Mutating a minibinder against a hemerythrin domain-containing protein

The starting design was a 63-residue minibinder with two helices resting against a helical face of its target, a hemerythrin domain-containing protein from Gammaproteobacteria. All structures and binding effects described here were computed, not measured.

Target sequence: MRFHRRAPWTIVIGVPLLQRDHPVKNIFESLRESHDKQRRLLSALTDTHGDSDKREGLFAAVKAELVHHENAEERHFYVPLMEYDMTQEKARHSVAEHHEIDELIEEMEATDFSSPGWLNSAKKLEHLVTHHLEEEEQEVFQLAGRVLSDSEKTRLAGDYDQMMEDQADGSP

Starting design: MARISKEAEELYEDFRYFFYMFRIFVEIAEELKKTPNKESEIKLERLYKFFERFLKKFLKRLR

Folding the sequences together gives this model.
């Protein structure tokens, strides 16, 4: 016979806090992992020397990571932040920069990978993304940290990481 | 004239932001039709309030 759990300690408000001492990732750590990957991929991309096959492969990886990150960040970070006046302007600015990044990616897709113009655009992309990431890490994360609870930070990391995994598997 | 051009640019950027957020709203709404999810319902409510505030602010600018 299975007995229903009505343990007295679950009713008592003053139950001792069981601190789960495990490395629980928060949303800022999840976002920084993606940011670090983007920096590495962009650095590798701009180091190419006219090898169009290598450029094409690296660019596909850059595009995938940027697009997947933007989608997950907008949905699981910026949407939750839209409720707070403190973060409104920074969220707007960051999302506008996502659009600028997307436009440059589209431009590069239409450009010959071996051309000098393509490499100039790749360097512009690295600059634009790096600047965008620094603004988020220096300004947005600080404000978001003030308005999000610790439990929200943990849950959002799970949601973000799951969406990143789903997009990588081809399942949005 | 530069001031007018700057105001028009800011309005354009505000509208692009609205469009991006509305796309997310539609995506979440489509997911909810397939699978009920309380967290997604909360996100839709947040987005709805944002759209309401945005439209009120935008209409105020037209006056």
């Amino acid at each position: 016979m299975r007995f229903h759990r009505r343990a007295p300690w679950t009713i008592v408000i003053g139950v001792p806090l069981l601190q789960r001492d495990h490395p629980v990732k928060n949303i800022f750590e999840s976002l920084r992992e993606s940011h670090d990957k983007q920096r590495r991929l962009l650095s590798a991309l701009t180091d190419t020397h006219g090898d169009s096959d290598k450029r094409e492969g690296l660019f596909a990886a850059v595009k995938a990571e940027l697009v997947h990150h933007e989608n997950a960040e907008e949905r699981h970070f910026y949407v939750p932040l839209m409720e707070y006046d403190m973060t409104q302007e920074k969220a707007r600015h960051s999302v506008a920069e996502h659009h600028e990044i997307d436009e440059l990616i589209e431009e590069m897709e239409a450009t010959d990978f071996s051309s000098p113009g393509w490499l100039n655009s790749a360097k512009k992309l690295e600059h634009l993304v790096t600047h965008h990431l620094e603004e988020e890490e220096q300004e947005v994360f600080q404000l978001a940290g003030r308005v999000l609870s610790d439990s929200e930070k943990t849950r959002l990391a799970g949601d973000y990481d799951q969406m990143m995994e789903d997009q990588a598997d081809g399942s949005p | 004239m530069a001031r007018i051009s700057k105001e028009a640019e800011e309005l354009y950027e505000d509208f692009r932001y609205f469009f991006y957020m509305f796309r997310i709203f539609v995506e979440i709404a489509e997911e909810l039709k397939k699978t009920p999810n309380k967290e997604s319902e909360i996100k839709l409510e947040r987005l709805y309030k944002f759209f309401e505030r945005f439209l009120k602010k935008f209409l105020k600018r037209l006056r």

Binder helix 1 did much of the packing: Y17 against target A91, R92 and V95, Y20 against V95 and H99, M21 against M82 and V95, and I24 against E74 and V79. Around them, binder D14, R16, R23 and E31 formed salt bridges with target R92, E103, E74 and R75, respectively. Helix 2 brought L47 and F50 onto target M82.

Each design was made from the best one so far, called the template, and compared with it. Throughout, residues numbered up to 63 are the binder's, and higher numbers are the target's.

Design 1. Carrying Y17->M, the binder was predicted to attach less firmly. The tyrosine had covered target A91, R92 and V95. The variant could not be placed reliably, so the loss of that broad ring was only a possible explanation in this template.

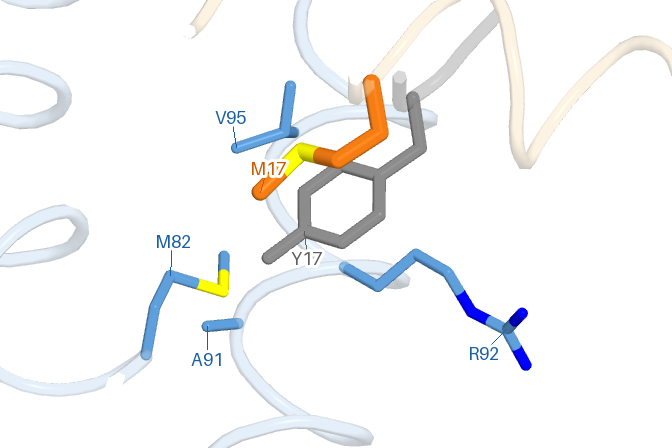
Y17->M, with the old side chain in gray, the new one in orange, and target M82, A91, R92 and V95 in blue. Only one of the repeated predictions is pictured each time, with dashes for its possible hydrogen bonds; only those that persist from model to model count as bonds in the text.

Design 2. The Y20->V variant's predicted affinity increased greatly. Valine gave up the tyrosine's packing and hydrogen bond with target H99, kept V95 and added E74. Nearby, binder M21 moved from target M82 and V95 to Y78 and V79, and binder E13 reached A96. A compact side chain probably let helix 1 seat better. This became the template.

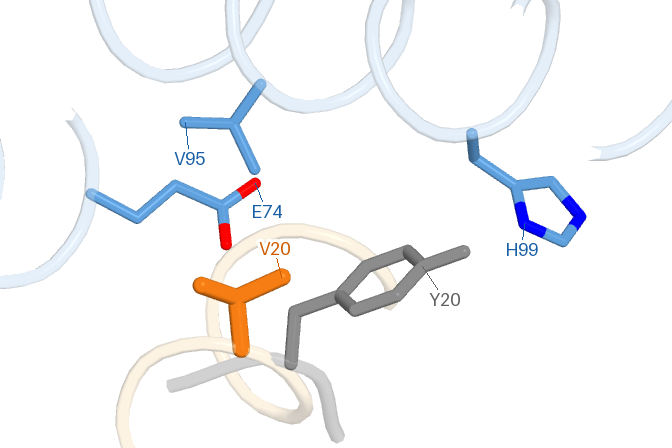
Y20->V beside target E74, V95 and H99.

Design 3. The predicted effect of L47->I + F50->Y was weaker binding. Both helix 2 positions stayed on target M82, I47 added V79, and binder M21 regained M82. Those contacts did not explain the decline, and neither mutation was tested alone.

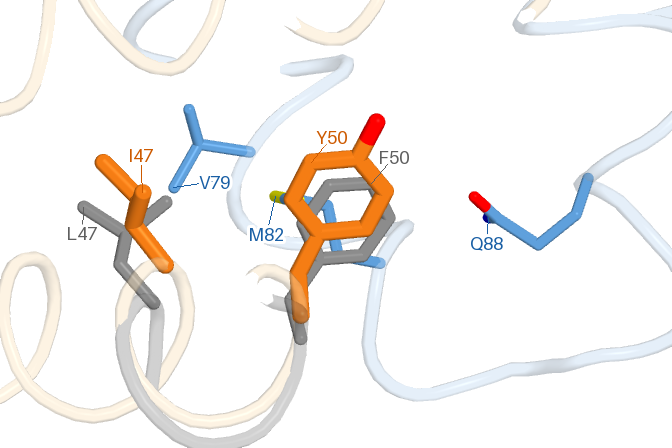
L47->I + F50->Y with target V79, M82 and Q88.

Design 4. E10->I was predicted to be neutral for binding. The glutamate, early in helix 1, had only grazed target R92, and isoleucine found no lasting partner, so little seemed to be at stake. The template kept E10.

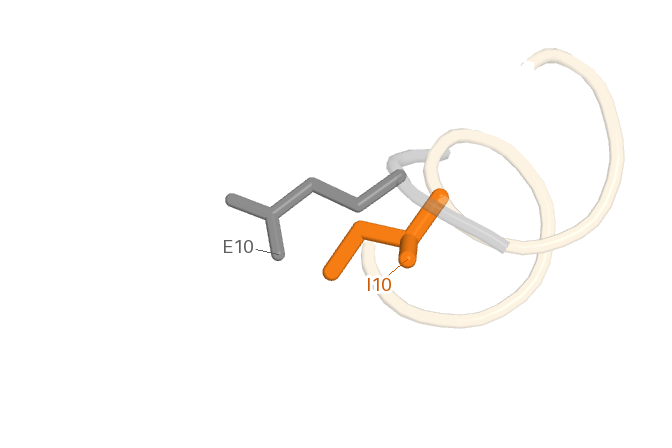
E10->I, with no target residue near enough to draw.

Design 5. With R23->K, the binder was expected to hold on about as firmly. Lysine preserved both the positive charge and the salt bridge from helix 1 to target E74, which suggested that either basic side chain could serve. R23 stayed.

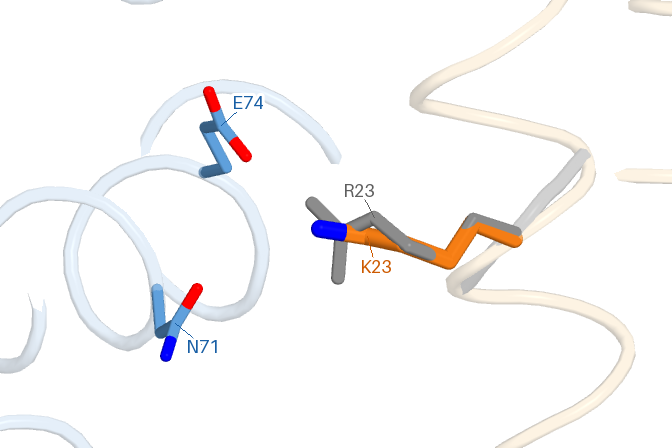
R23->K near target N71 and E74.

Design 6. Computed affinity for the E31->L + R46->F variant fell sharply. Binder E31 on helix 1 had paired with target R75, and R46 on helix 2 with target E83. Hydrophobic replacements could form neither salt bridge, a plausible cause, but no dependable complex emerged and the two effects could not be separated.

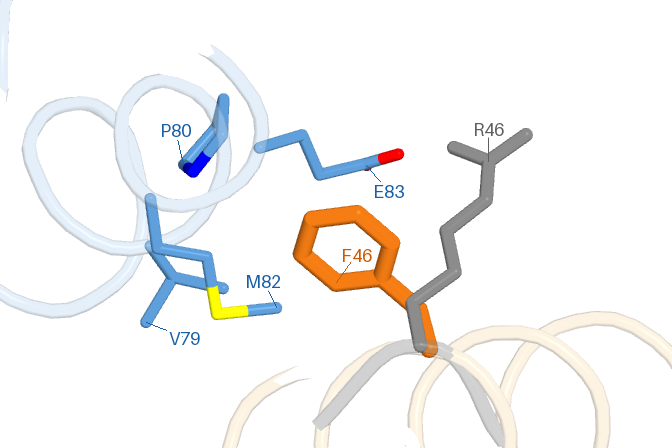
R46->F laid onto the earlier design's pose, with target V79, P80, M82 and E83.

Design 7. The modelled effect of R23->Y was that binding got weaker. Tyrosine made no persistent contact in place of the salt bridge to target E74. Given that lysine had been tolerated, the missing charge was the likely reason.

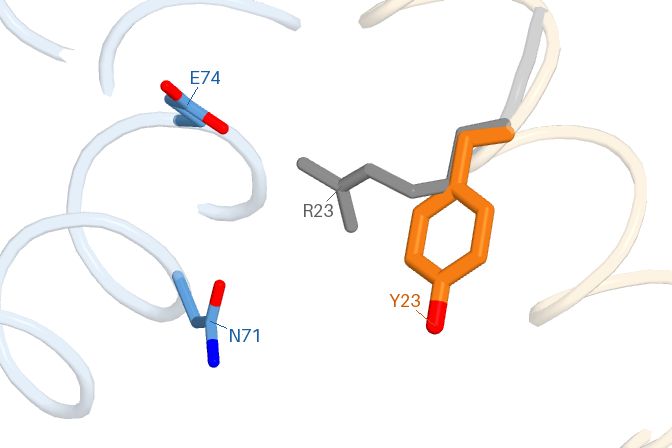
R23->Y near target N71 and E74.

Design 8. Applied to this template, I24->P was predicted to be highly detrimental. Isoleucine had nestled against target E74, R75 and V79, and the variant had no trustworthy placement. Proline lacks the backbone NH needed for helical hydrogen bonding, so it probably disturbed helix 1 as well as that packing.

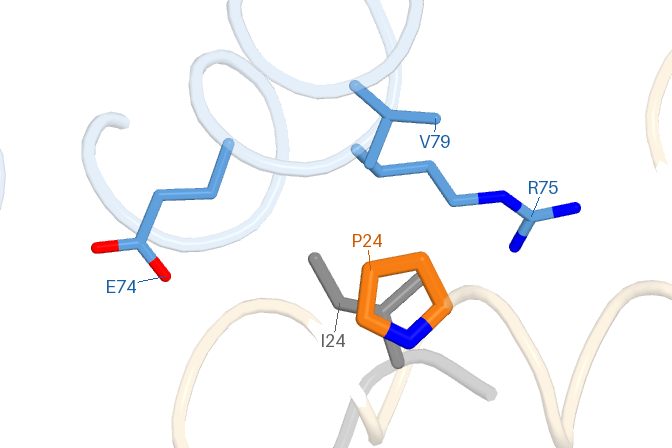
I24->P with target E74, R75 and V79.

Design 9. Carrying R23->T, the binder was expected to grip less firmly. Short, uncharged threonine lost the bridge to target E74 and gained nothing steady. A large and a small neutral residue had now both fallen short, again pointing to charge.

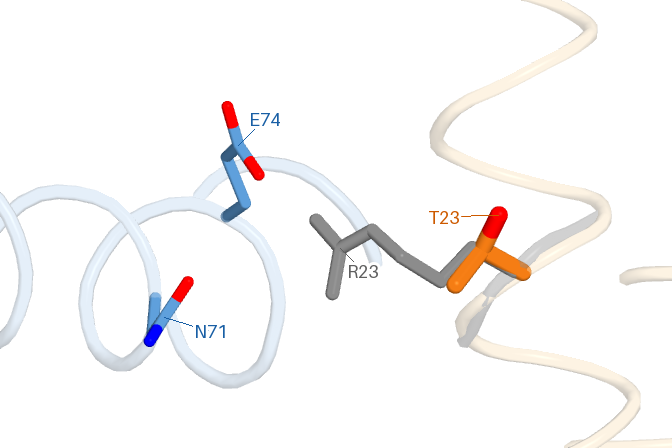
R23->T near target N71 and E74.

Design 10. With Y17->M, now alongside V20, predicted affinity increased. Methionine lost a hydrogen bond to target Q88 but kept A91, R92 and V95 and added M82. Binder M21 also reached M82, although helix 1 gave up some packing on target Y78, V79 and R75. The same mutation had been unfavorable in design 1, so the flexible side chain apparently suited the seating that V20 allowed. This became the template.

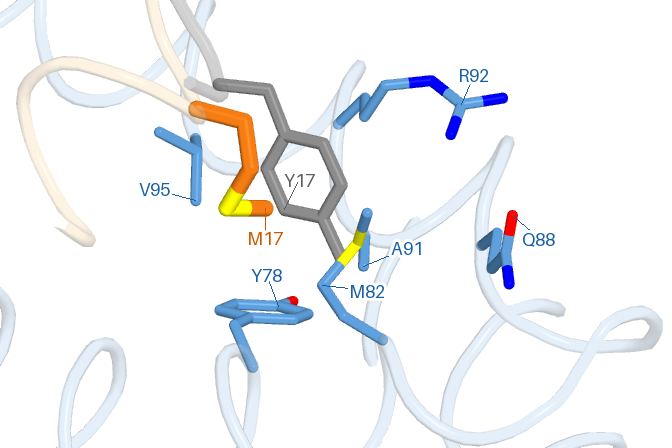
Y17->M among target Y78, M82, Q88, A91, R92 and V95.

Design 11. The predicted result of I24->L was weaker binding. Leucine stayed on target R75 and traded E74 for V79, while binder V20 lost V95. Despite new contacts from binder Y12 and E13, the differently branched side chain may have spoiled the central fit.

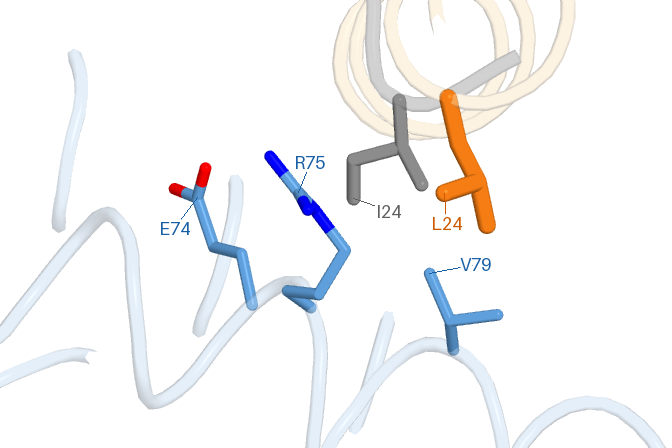
I24->L with target E74, R75 and V79.

Design 12. D14->W + I24->V was predicted to benefit binding. Tryptophan replaced the salt bridge to target R92 with packing against R92 and M82, whose long side chains suit a broad aromatic ring. Valine kept target R75 and exchanged E74 for V79. The binder shifted, bringing its E10 into a salt bridge with R92 and moving its M17 off A91 and onto V79. Neither mutation could be credited alone, and both entered the template.

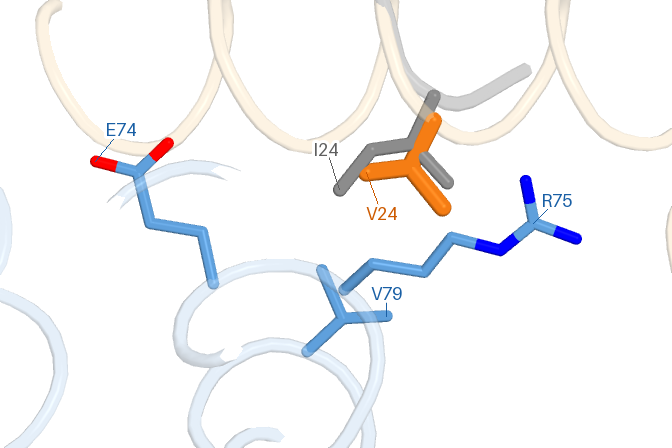
I24->V with target E74, R75 and V79.

Design 13. With R53->Q, the binder was predicted to attach less firmly. Arginine had tied helix 2 to target E83 through a salt bridge, whereas glutamine made no stable contact. The pose moved, and binder M17 and F50 left target V79. Losing the charge pair was the simplest explanation.

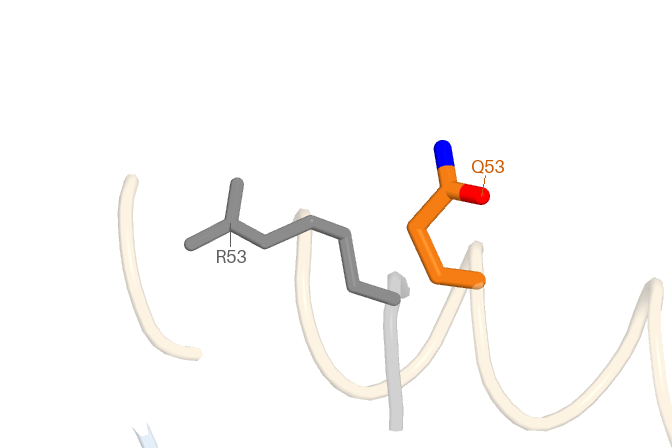
R53->Q, with the old binder laid onto the new pose and no target residue near enough to draw.

Design 14. The L44->V + K57->Q variant's computed affinity dropped steeply. On helix 2, K57's hydrogen bond to the backbone of target M82 gave way to one from glutamine to Q88. Binder E10 also lost R92, and M17 lost V79. Position 44 had no steady target contact either way, so any contribution probably came through the binder's own structure. The two effects were not separated.

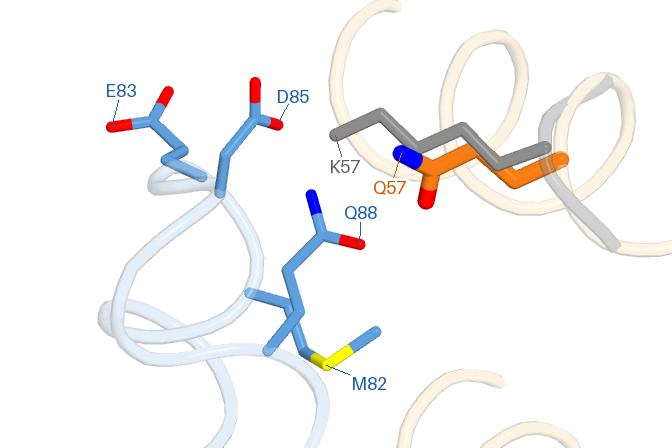
K57->Q with target M82, E83, D85 and Q88.

Design 15. With F50->A, binding was predicted to get neither stronger nor weaker. Alanine still touched target E83 but not V79, and the binder shifted, with its M21 picking up M82, perhaps in compensation. The E10 bridge to target R92 and M17's contact with V79 vanished here too, so those losses alone seemed unlikely to explain designs 13 and 14. The template kept F50.

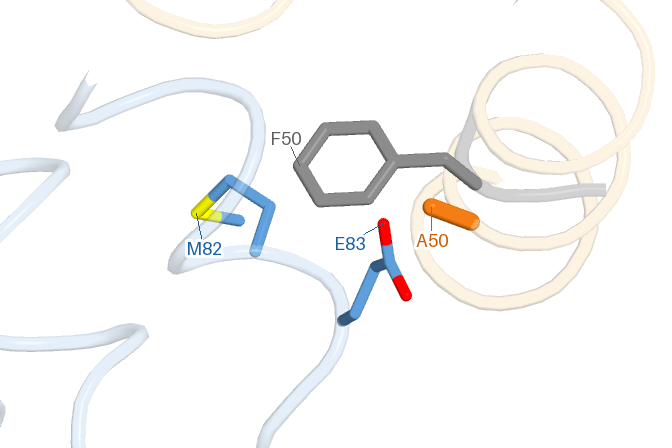
F50->A with target M82 and E83, the old binder laid onto the new pose.

Design 16. R16->L was predicted to be neutral. Leucine maintained this helix 1 position's packing against target A96 and H99 without arginine's hydrogen bond to H99, suggesting that nonpolar contact was enough. R16 stayed.

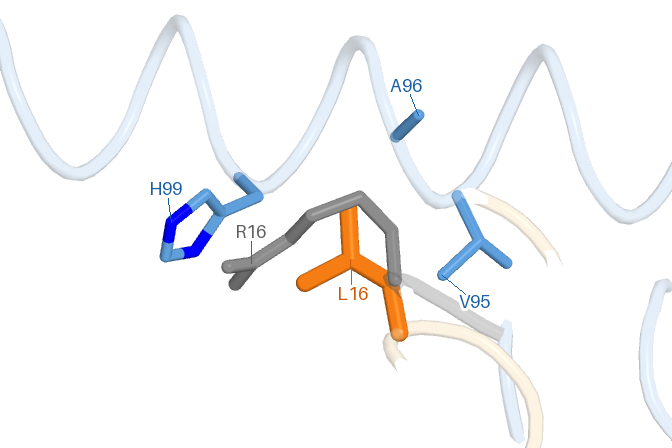
R16->L beside target V95, A96 and H99.

Design 17. Carrying E27->Q + F54->L, the binder was expected to hold less firmly. On helix 1, the salt bridge to target R75 became a hydrogen bond, and neighboring V24 lost V79. On helix 2, leucine still met target M82. The lost charge or the smaller side chain could have been responsible, and a new bridge from binder K57 to target D85 apparently did not compensate.

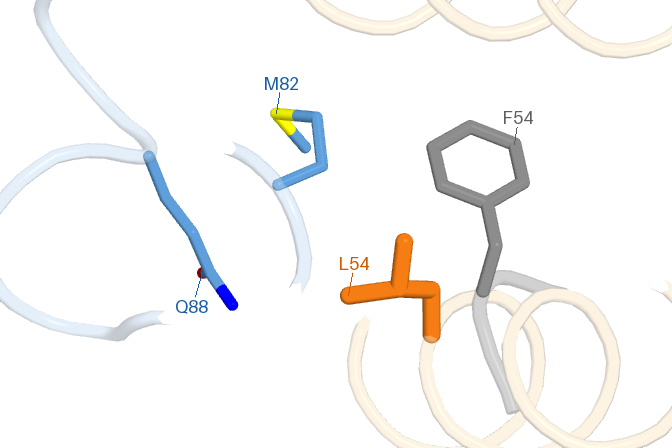
F54->L with target M82 and Q88.

Design 18. Predicted affinity for the W14->D + V24->E variant decreased. Aspartate restored the salt bridge to target R92, and glutamate added one to R75 while still packing against R75 and V79. However, the tryptophan's packing was gone and the pose shifted. Either losing that ring or placing a charge beside nonpolar V79 might have outweighed the new bridges.

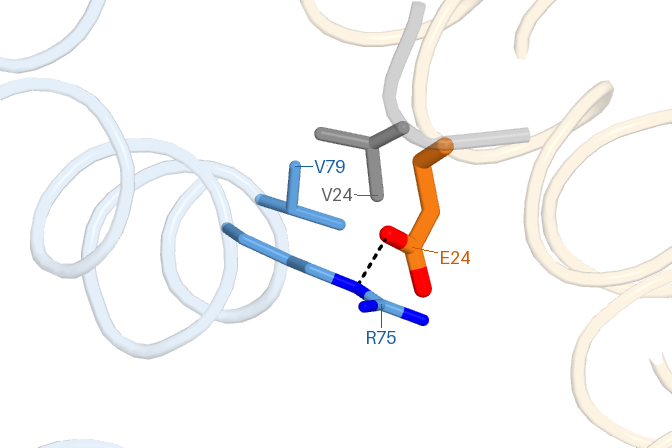
V24->E with target R75 and V79.

The best overall was design 12, carrying D14->W + Y17->M + Y20->V + I24->V. It was predicted to bind far better than the start, with a confidently modelled interface.

Final sequence: MARISKEAEELYEWFRMFFVMFRVFVEIAEELKKTPNKESEIKLERLYKFFERFLKKFLKRLR

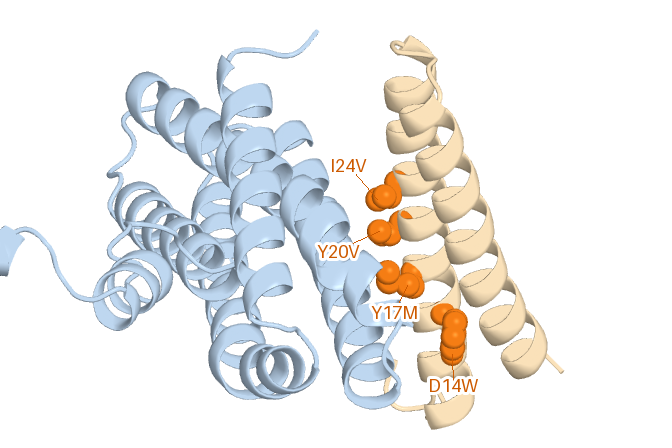
The whole final complex, with the target in pale blue, the binder in pale orange, and side chains that differ from the start as orange spheres.

For this target, the predictions favored a hydrophobic stripe on binder helix 1 covering target V79, M82, R92 and V95. It had compact valine at 20, flexible methionine at 17 once that valine was present, and tryptophan at 14 together with valine at 24. Around the stripe, they favored positive charges at binder 23 and 53, facing target E74 and E83. Paired mutations gave less direct support for keeping binder E27 and E31 against target R75, and F54 and K57 against M82, along with L44 and R46. Binder positions 16 and 50 tolerated leucine and alanine, respectively. The predictions argued against bulky tyrosine at 20, proline or leucine at 24, neutral residues at 23 or 53, and swapping the packing at 14 and 24 for a pair of acidic side chains.